# Nanobody edits at a helical site on archaeal Mpt1_c12220

The target is Mpt1_c12220, an archaeal protein of the UPF0201 family, and the binder is a nanobody (VHH).

Target sequence: MVSVQITCPVYPSEDPEKVKDAILNIFPGASLETDDRWIRGEADTDKFYKLIRKQKILDSTRSMMFKGARGGRITLHLNKQVAVVGKISFTEPRTILGTITVTIECDDPEVLIDSIAPRTVDGEEV

Starting nanobody: QVQLVESGGGLVQPGRSLRLSCAASGYTLSDASVAWYRQAPGKQRELVASIFSSGRTNYADSVKGRFTISRDNGKNTVYLQMNSLKPEDTAVYYCNVIIRGYWGQGTQVTVSS

The site spans two helical stretches of the target, one bearing Asp46 and Tyr49 and the other Val111, Leu112, Asp114, Ser115 and Ile116. Loops and chain ends add Met1, Val2, Asp44, Asp107, Asp108, Glu125 and Val126. Every structure and effect reported here comes from computational prediction, not experiment.

Numbering is sequential along each chain and follows no antibody scheme. Edits always refer to the nanobody, whose binding loops are CDR1, CDR2 and CDR3. Each trial is made on the best design so far and compared with it.

## Trial 1: p.Phe52Pro and p.Ser53Lys

In CDR2, Phe52 packs against the target's Asp114 and Ser115, while Ser53 hydrogen-bonds to its Tyr49. With proline and lysine in their places, predicted binding is much weaker, and both edits are dropped.

The variant has no reliable binding pose. Proline removes an aromatic surface and constrains the backbone, which may disturb the loop, but the two edits are not separated here.

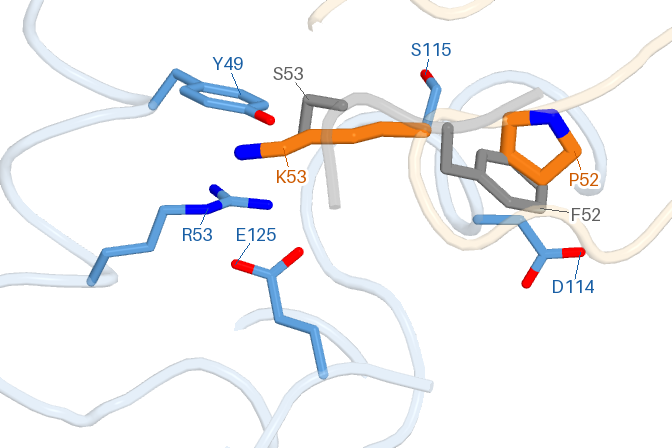
The p.Phe52Pro and p.Ser53Lys edits near the target's Tyr49, Arg53, Asp114, Ser115 and Glu125, with old side chains gray, new ones orange and target residues blue. Only one of the repeated predictions is pictured each time, with dashes for its possible hydrogen bonds; the text counts only contacts that most of the models share.

## Trial 2: p.Ser33Gln

Ser33 in CDR1 hydrogen-bonds to the target's Ser115. Glutamine here lowers predicted affinity, so serine stays.

The model cannot place this variant with confidence. A longer, more flexible side chain may fit poorly where a short one already reaches the helix.

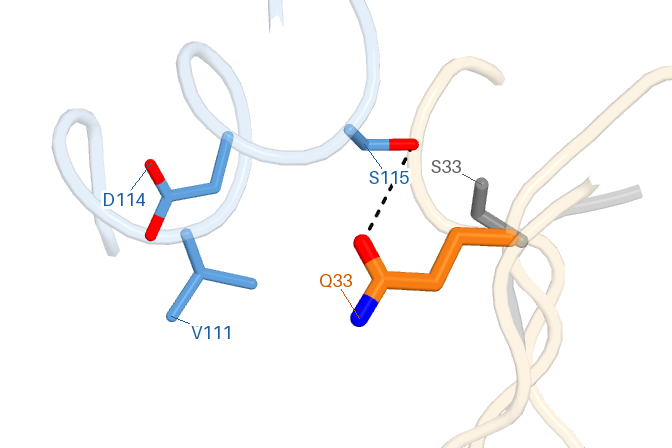
The p.Ser33Gln edit beside the target's Val111, Asp114 and Ser115.

## Trial 3: p.Asn58Lys

Asn58 in CDR2 makes no consistent contact with the target. Changing it to lysine gives stronger predicted binding, and the edit is carried forward.

Lys58 forms a salt bridge with the target's Asp114. Its length and positive charge probably let a previously idle position engage this acidic surface.

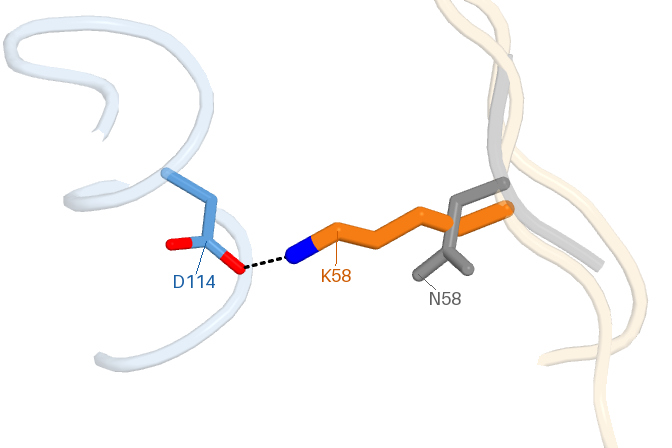
The p.Asn58Lys edit and the target's Asp114.

## Trial 4: p.Ser53Lys and p.Arg100Lys

Lysine replaces both CDR2 Ser53, which hydrogen-bonds to the target's Tyr49, and CDR3 Arg100, which forms salt bridges with the target's Asp44 and Asp46. Predicted affinity is higher, and both edits are kept.

Lys53 packs against Tyr49. Lys100 retains the Asp46 bridge and adds a hydrogen bond between its backbone and that of the target's Val2. The nanobody's Ile99 gains packing with the target's Leu112 and Ser115, and its Trp103 hydrogen-bonds to the target's Asp107. CDR3 may be better seated, though neither edit can take sole credit. Lys53 is evidently tolerated, casting suspicion on the proline in trial 1.

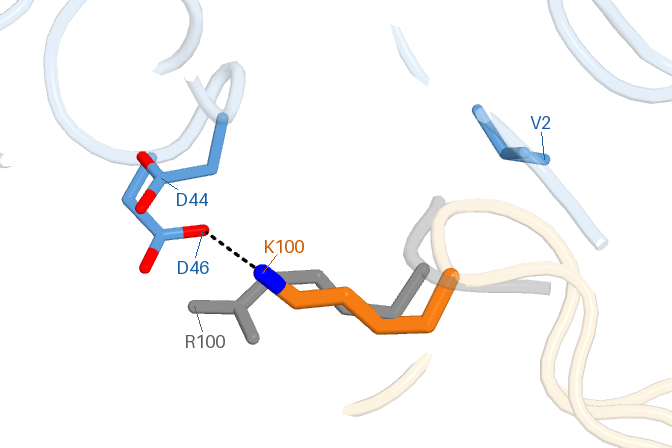
The p.Arg100Lys edit with the target's Val2, Asp44 and Asp46.

## Trial 5: p.Ser33Asp and p.Lys53Asp

Ser33 in CDR1 hydrogen-bonds to the target's Ser115, and Lys53 in CDR2 rests against its Tyr49. When both become aspartate, predicted binding is stronger, making this the best design so far.

Asp33 packs against and hydrogen-bonds to both Tyr49 and Ser115, whereas Asp53 only grazes Tyr49. The nanobody's Phe52 loses contact with the target's Asp114, and the bond from Trp103 to the target's Asp107 disappears. A short carboxylate accepting bonds from two hydroxyls plausibly outweighs these losses, although Asp33 is not introduced alone.

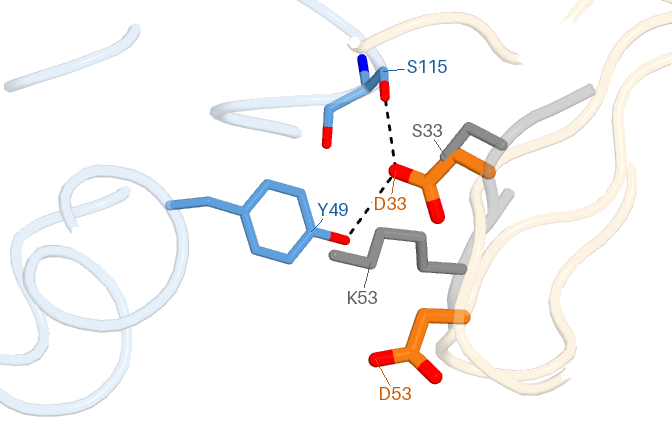
The p.Ser33Asp and p.Lys53Asp edits near the target's Tyr49 and Ser115.

## Trial 6: p.Ser54Lys

Ser54 in CDR2 makes only marginal contact with the target's Glu125. Lysine raises predicted affinity and is retained.

Its own contact is just as marginal, but the nanobody's Arg56 now packs against Glu125 and its Tyr102 against the target's Met1. Longer-range attraction to the acidic chain end may contribute; direct contacts of Lys54 do not explain the gain.

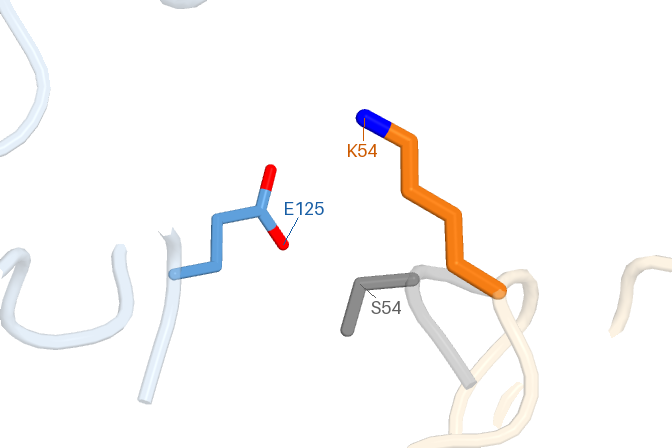
The p.Ser54Lys edit and the target's Glu125.

## Trial 7: p.Phe52Tyr and p.Ile99Thr

Phe52 in CDR2 lies against the target's Ser115, and Ile99 in CDR3 against its Tyr49, Ser115 and Ile116. The tyrosine and threonine pair strengthens predicted binding and is carried forward.

Tyr52 preserves the Ser115 contact, while the smaller Thr99 packs only against Tyr49. The nanobody's Asp33 regains packing with Tyr49, and its Tyr102 leaves the target's Met1. Threonine might make room around Tyr49, but the contacts offer no clear explanation, and either edit could be responsible.

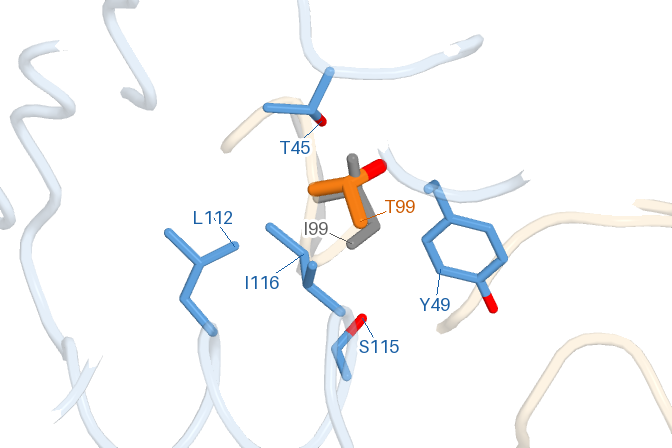
The p.Ile99Thr edit among the target's Thr45, Tyr49, Leu112, Ser115 and Ile116.

## Trial 8: p.Asp53Ile and p.Gly101Asp

Asp53 in CDR2 now packs against and hydrogen-bonds to the target's Tyr49, despite lying near the like-charged Glu125. Gly101 in CDR3 shares a backbone hydrogen bond with the target's Met1. With isoleucine and aspartate substituted, predicted affinity is far lower, and neither is kept.

Ile53 and Asp101 touch the same partners without the hydrogen bonds. The backbone bond from Lys100 to the target's Val2 also goes, as does packing of the nanobody's Asp33 and Thr99 against Tyr49. These losses probably outweigh any relief of charge repulsion.

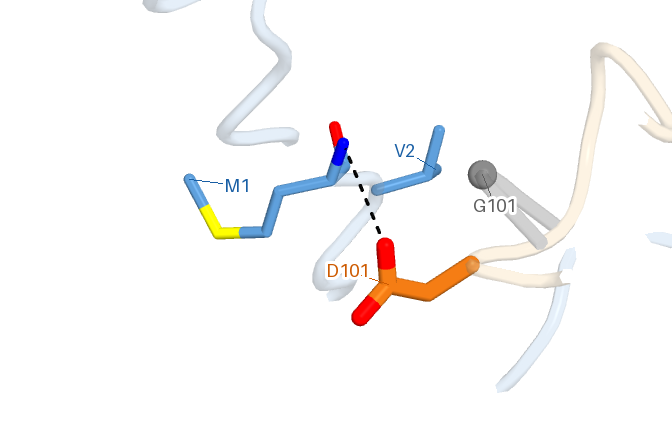
The p.Gly101Asp edit beside the target's Met1 and Val2.

## Trial 9: p.Asp33Ser and p.Ile98Phe

Asp33 in CDR1 links the target's Tyr49 and Ser115, while Ile98 in CDR3 sits against its Val111, Leu112 and Ser115. Restoring serine and introducing phenylalanine makes predicted binding much weaker, and the pair is discarded.

No dependable pose emerges. Earlier designs accommodate Ser33, so crowding by the phenylalanine ring is a plausible cause, possibly compounded by losing the aspartate.

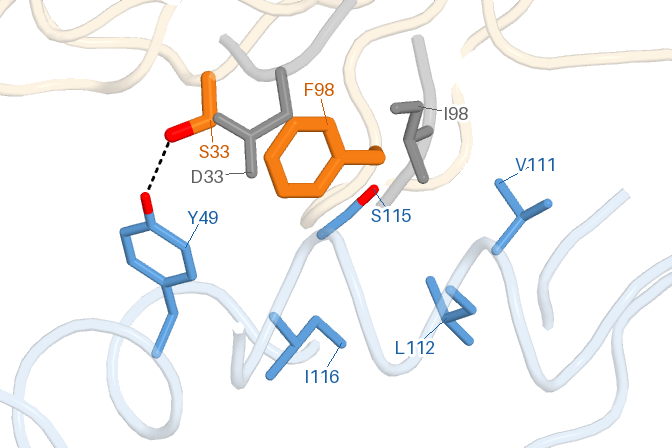
The p.Ile98Phe and p.Asp33Ser edits with the target's Tyr49, Val111, Leu112, Ser115 and Ile116.

## Trial 10: p.Arg56Ser

Arg56 in CDR2 packs against the target's Glu125 and Val126 and hydrogen-bonds to the Val126 backbone. Serine brings a large fall in predicted affinity, so arginine stays.

The variant's position on the target is uncertain. Serine probably lacks the reach and positive charge to hold this acidic chain end.

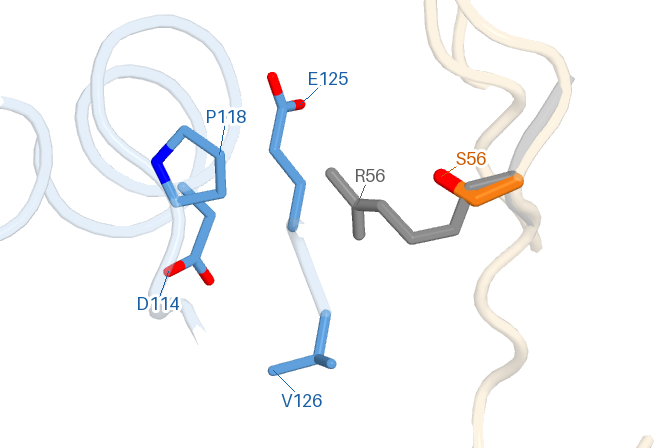
The p.Arg56Ser edit, overlaid on the earlier design's pose, with the target's Asp114, Pro118, Glu125 and Val126.

## Trial 11: p.Asp33Arg and p.Gly101Asp

Arginine replaces CDR1 Asp33, the partner of the target's Tyr49 and Ser115, and aspartate replaces CDR3 Gly101, which bonds to the target's Met1 backbone. Predicted binding is far weaker, and both edits are dropped.

The model finds no convincing arrangement. Arginine may be too long for this position, but Asp101 also accompanies the decline in trial 8, so the cause is unresolved.

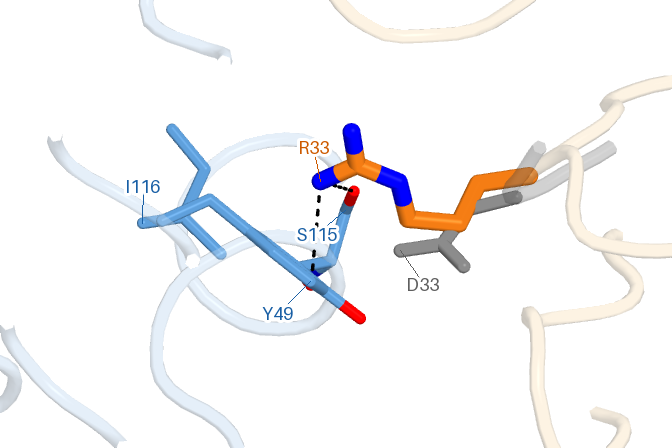
The p.Asp33Arg edit near the target's Tyr49, Ser115 and Ile116.

## Trial 12: p.Asp33His

Here CDR1 Asp33, hydrogen-bonded to the target's Tyr49 and Ser115, alone becomes histidine. Predicted affinity is lower, and aspartate is retained.

His33 keeps both bonds and adds one to the Ser115 backbone. The nanobody's Trp103 again bonds to the target's Asp107, but its Thr99 loses Tyr49. The bulkier ring may disturb neighboring packing, so extra hydrogen bonds need not mean a better design.

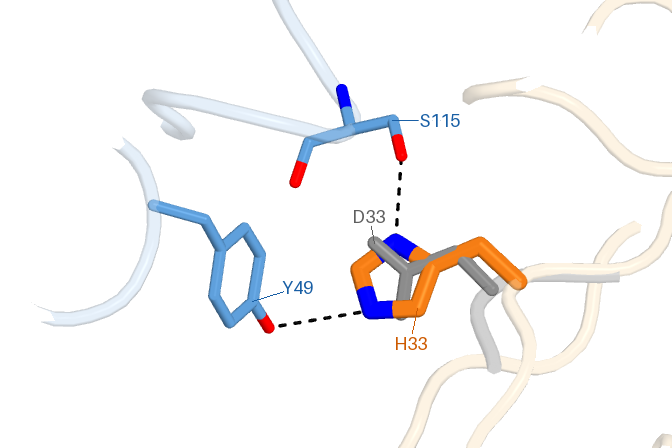
The p.Asp33His edit with the target's Tyr49 and Ser115.

## Trial 13: p.Ile98Glu

Ile98 in CDR3 packs against the target's Val111, Leu112 and Ser115. With glutamate, predicted binding is much weaker, and the edit is rejected.

No pose is predicted with confidence. Placing a charge against this largely nonpolar patch probably costs hydration without supplying a compensating partner.

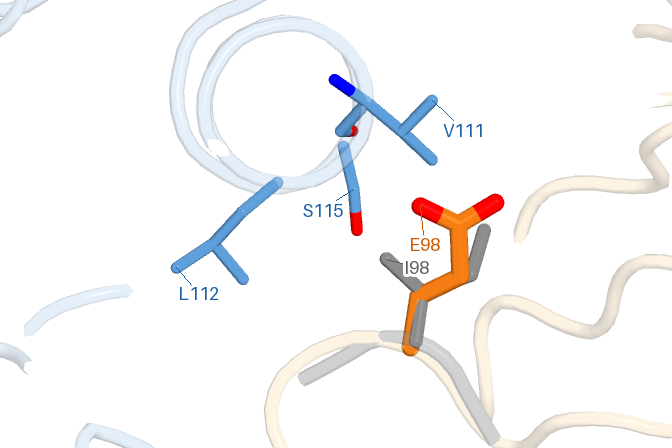
The p.Ile98Glu edit, overlaid on the earlier design's pose, with the target's Val111, Leu112 and Ser115.

## Trial 14: p.Thr99Asp and p.Gly101Asp

In CDR3, Thr99 touches the target's Tyr49 and Gly101 bonds to its Met1 backbone. Two aspartates here give far lower predicted affinity and are not kept.

The binding mode is unresolved. Added negative charge may be repelled by the acidic site, or losing glycine may be enough by itself.

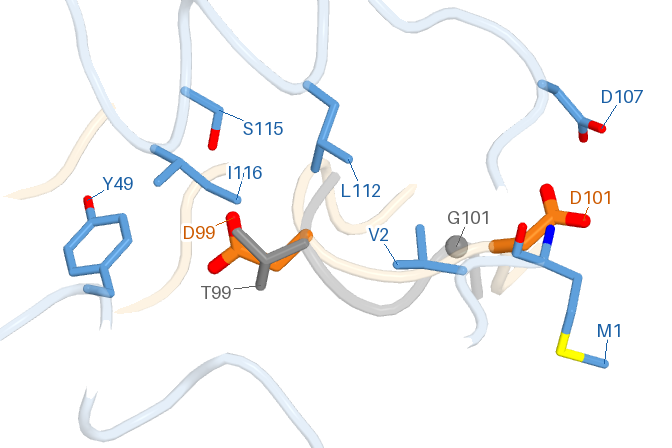
The p.Thr99Asp and p.Gly101Asp edits, overlaid on the earlier design's pose, with the target's Met1, Val2, Tyr49, Asp107, Leu112, Ser115 and Ile116.

## Trial 15: p.Thr99Ser and p.Gly101Val

The same CDR3 residues, contacting the target's Tyr49 and Met1 respectively, become serine and valine. Predicted binding weakens greatly, leaving the best design so far unchanged.

Both new residues merely brush the target. The backbone bonds to its Met1 and Val2 vanish, and the nanobody's Asp33 loses Tyr49, despite some new packing elsewhere. Neither edit adds charge, so altered loop shape is a likelier cause than repulsion.

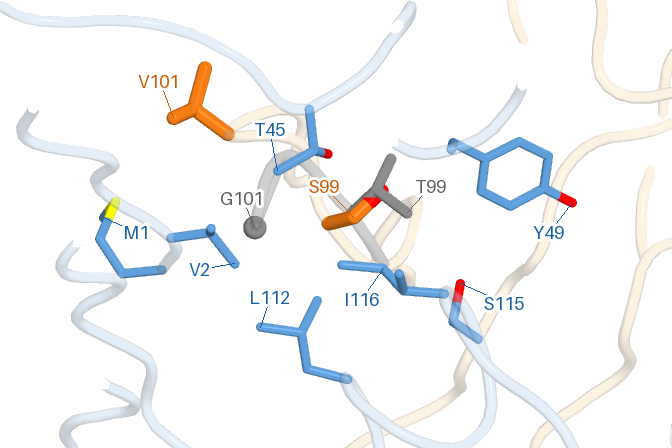
The p.Thr99Ser and p.Gly101Val edits among the target's Met1, Val2, Thr45, Tyr49, Leu112, Ser115 and Ile116.

## Trial 16: p.Thr99Lys and p.Lys100Ser

In CDR3, Thr99 packs against the target's Tyr49, while Lys100 bonds to its Val2 backbone and now forms salt bridges with both Asp44 and Asp46. Lysine at 99 with serine at 100 makes predicted affinity much lower, and both are discarded.

Lys99 packs against the target's Tyr49 and Ile116 without forming a salt bridge. Ser100 scarcely reaches Val2, and the nanobody's Asp33 loses Tyr49. Although net charge is unchanged, its placement appears to matter.

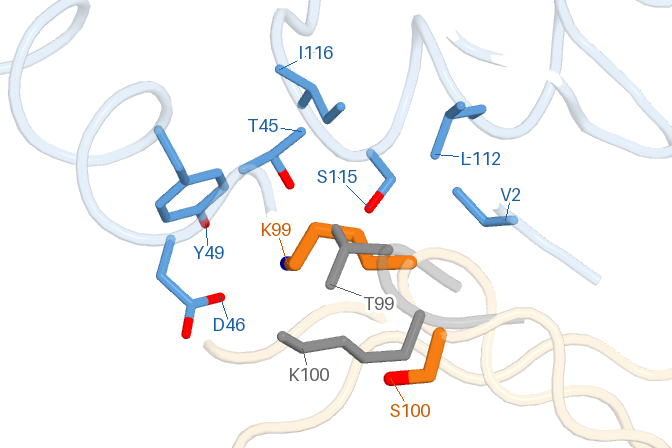
The p.Thr99Lys and p.Lys100Ser edits with the target's Val2, Thr45, Asp46, Tyr49, Leu112, Ser115 and Ile116.

## Trial 17: p.Gly101Thr

Gly101 in CDR3, with its backbone bond to the target's Met1, alone becomes threonine. Predicted binding is far weaker, so glycine stays.

Thr101 packs against the target's Met1 and Val2, but the loop's backbone bonds to both are lost. Thr99 also leaves the target's Tyr49, and framework Tyr37 loses its hydrogen bond to the target's Asp108. Glycine's small size or backbone freedom probably permits the close pairing, consistent with the aspartate and valine variants.

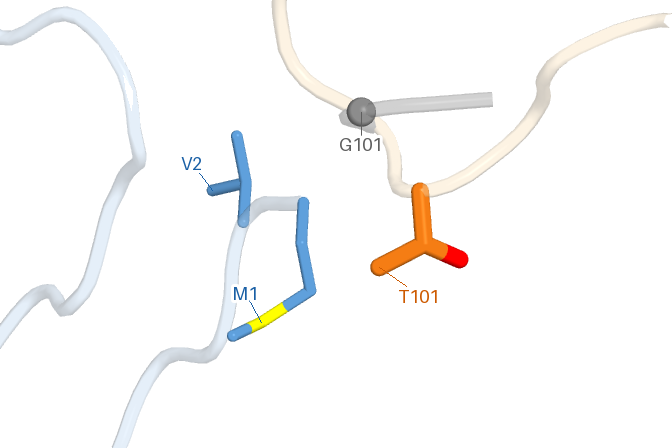
The p.Gly101Thr edit beside the target's Met1 and Val2.

## The resulting design

The best design overall comes from trial 7 and carries p.Ser33Asp, p.Phe52Tyr, p.Ser53Asp, p.Ser54Lys, p.Asn58Lys, p.Ile99Thr and p.Arg100Lys. Its predicted affinity is far higher than the starting nanobody's, and its interface is modelled with confidence. In this model, Lys58 hydrogen-bonds to the target's Val126 backbone in place of the earlier salt bridge.

Final nanobody: QVQLVESGGGLVQPGRSLRLSCAASGYTLSDADVAWYRQAPGKQRELVASIYDKGRTKYADSVKGRFTISRDNGKNTVYLQMNSLKPEDTAVYYCNVITKGYWGQGTQVTVSS

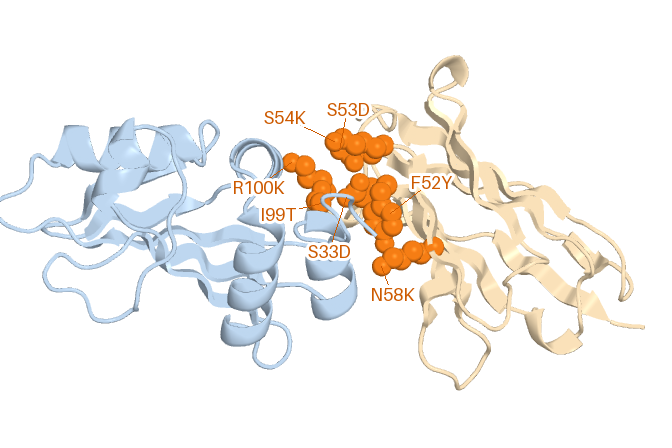
The whole final complex, with the target pale blue, the binder pale orange and side chains that differ from the start as orange spheres.

## What the target wants from a binder

At the center, the predictions favor a short hydrogen-bond acceptor, aspartate, at binder position 33, linking the target's Tyr49 and Ser115. Position 98 suits an aliphatic side chain against the target's Val111 and Leu112. An aromatic residue at 52 rests on Ser115, while Asp53 and Thr99 flank Tyr49, though these three choices rest on paired edits.

At the edges, the predictions favor long, positive side chains: Lys54, Arg56 and Lys58 toward the target's acidic C-terminal region, and Lys100 facing its Asp44 and Asp46. Glycine at binder position 101 appears to let CDR3 pair with the backbone of the target's Met1 and Val2.

The predictions argue against larger residues at 33, negative charge at 98, shortening Arg56 and replacing Gly101. Proline at 52, phenylalanine at 98 and moving the positive charge from 100 to 99 are also suspect, although each is tested only as part of a pair of edits.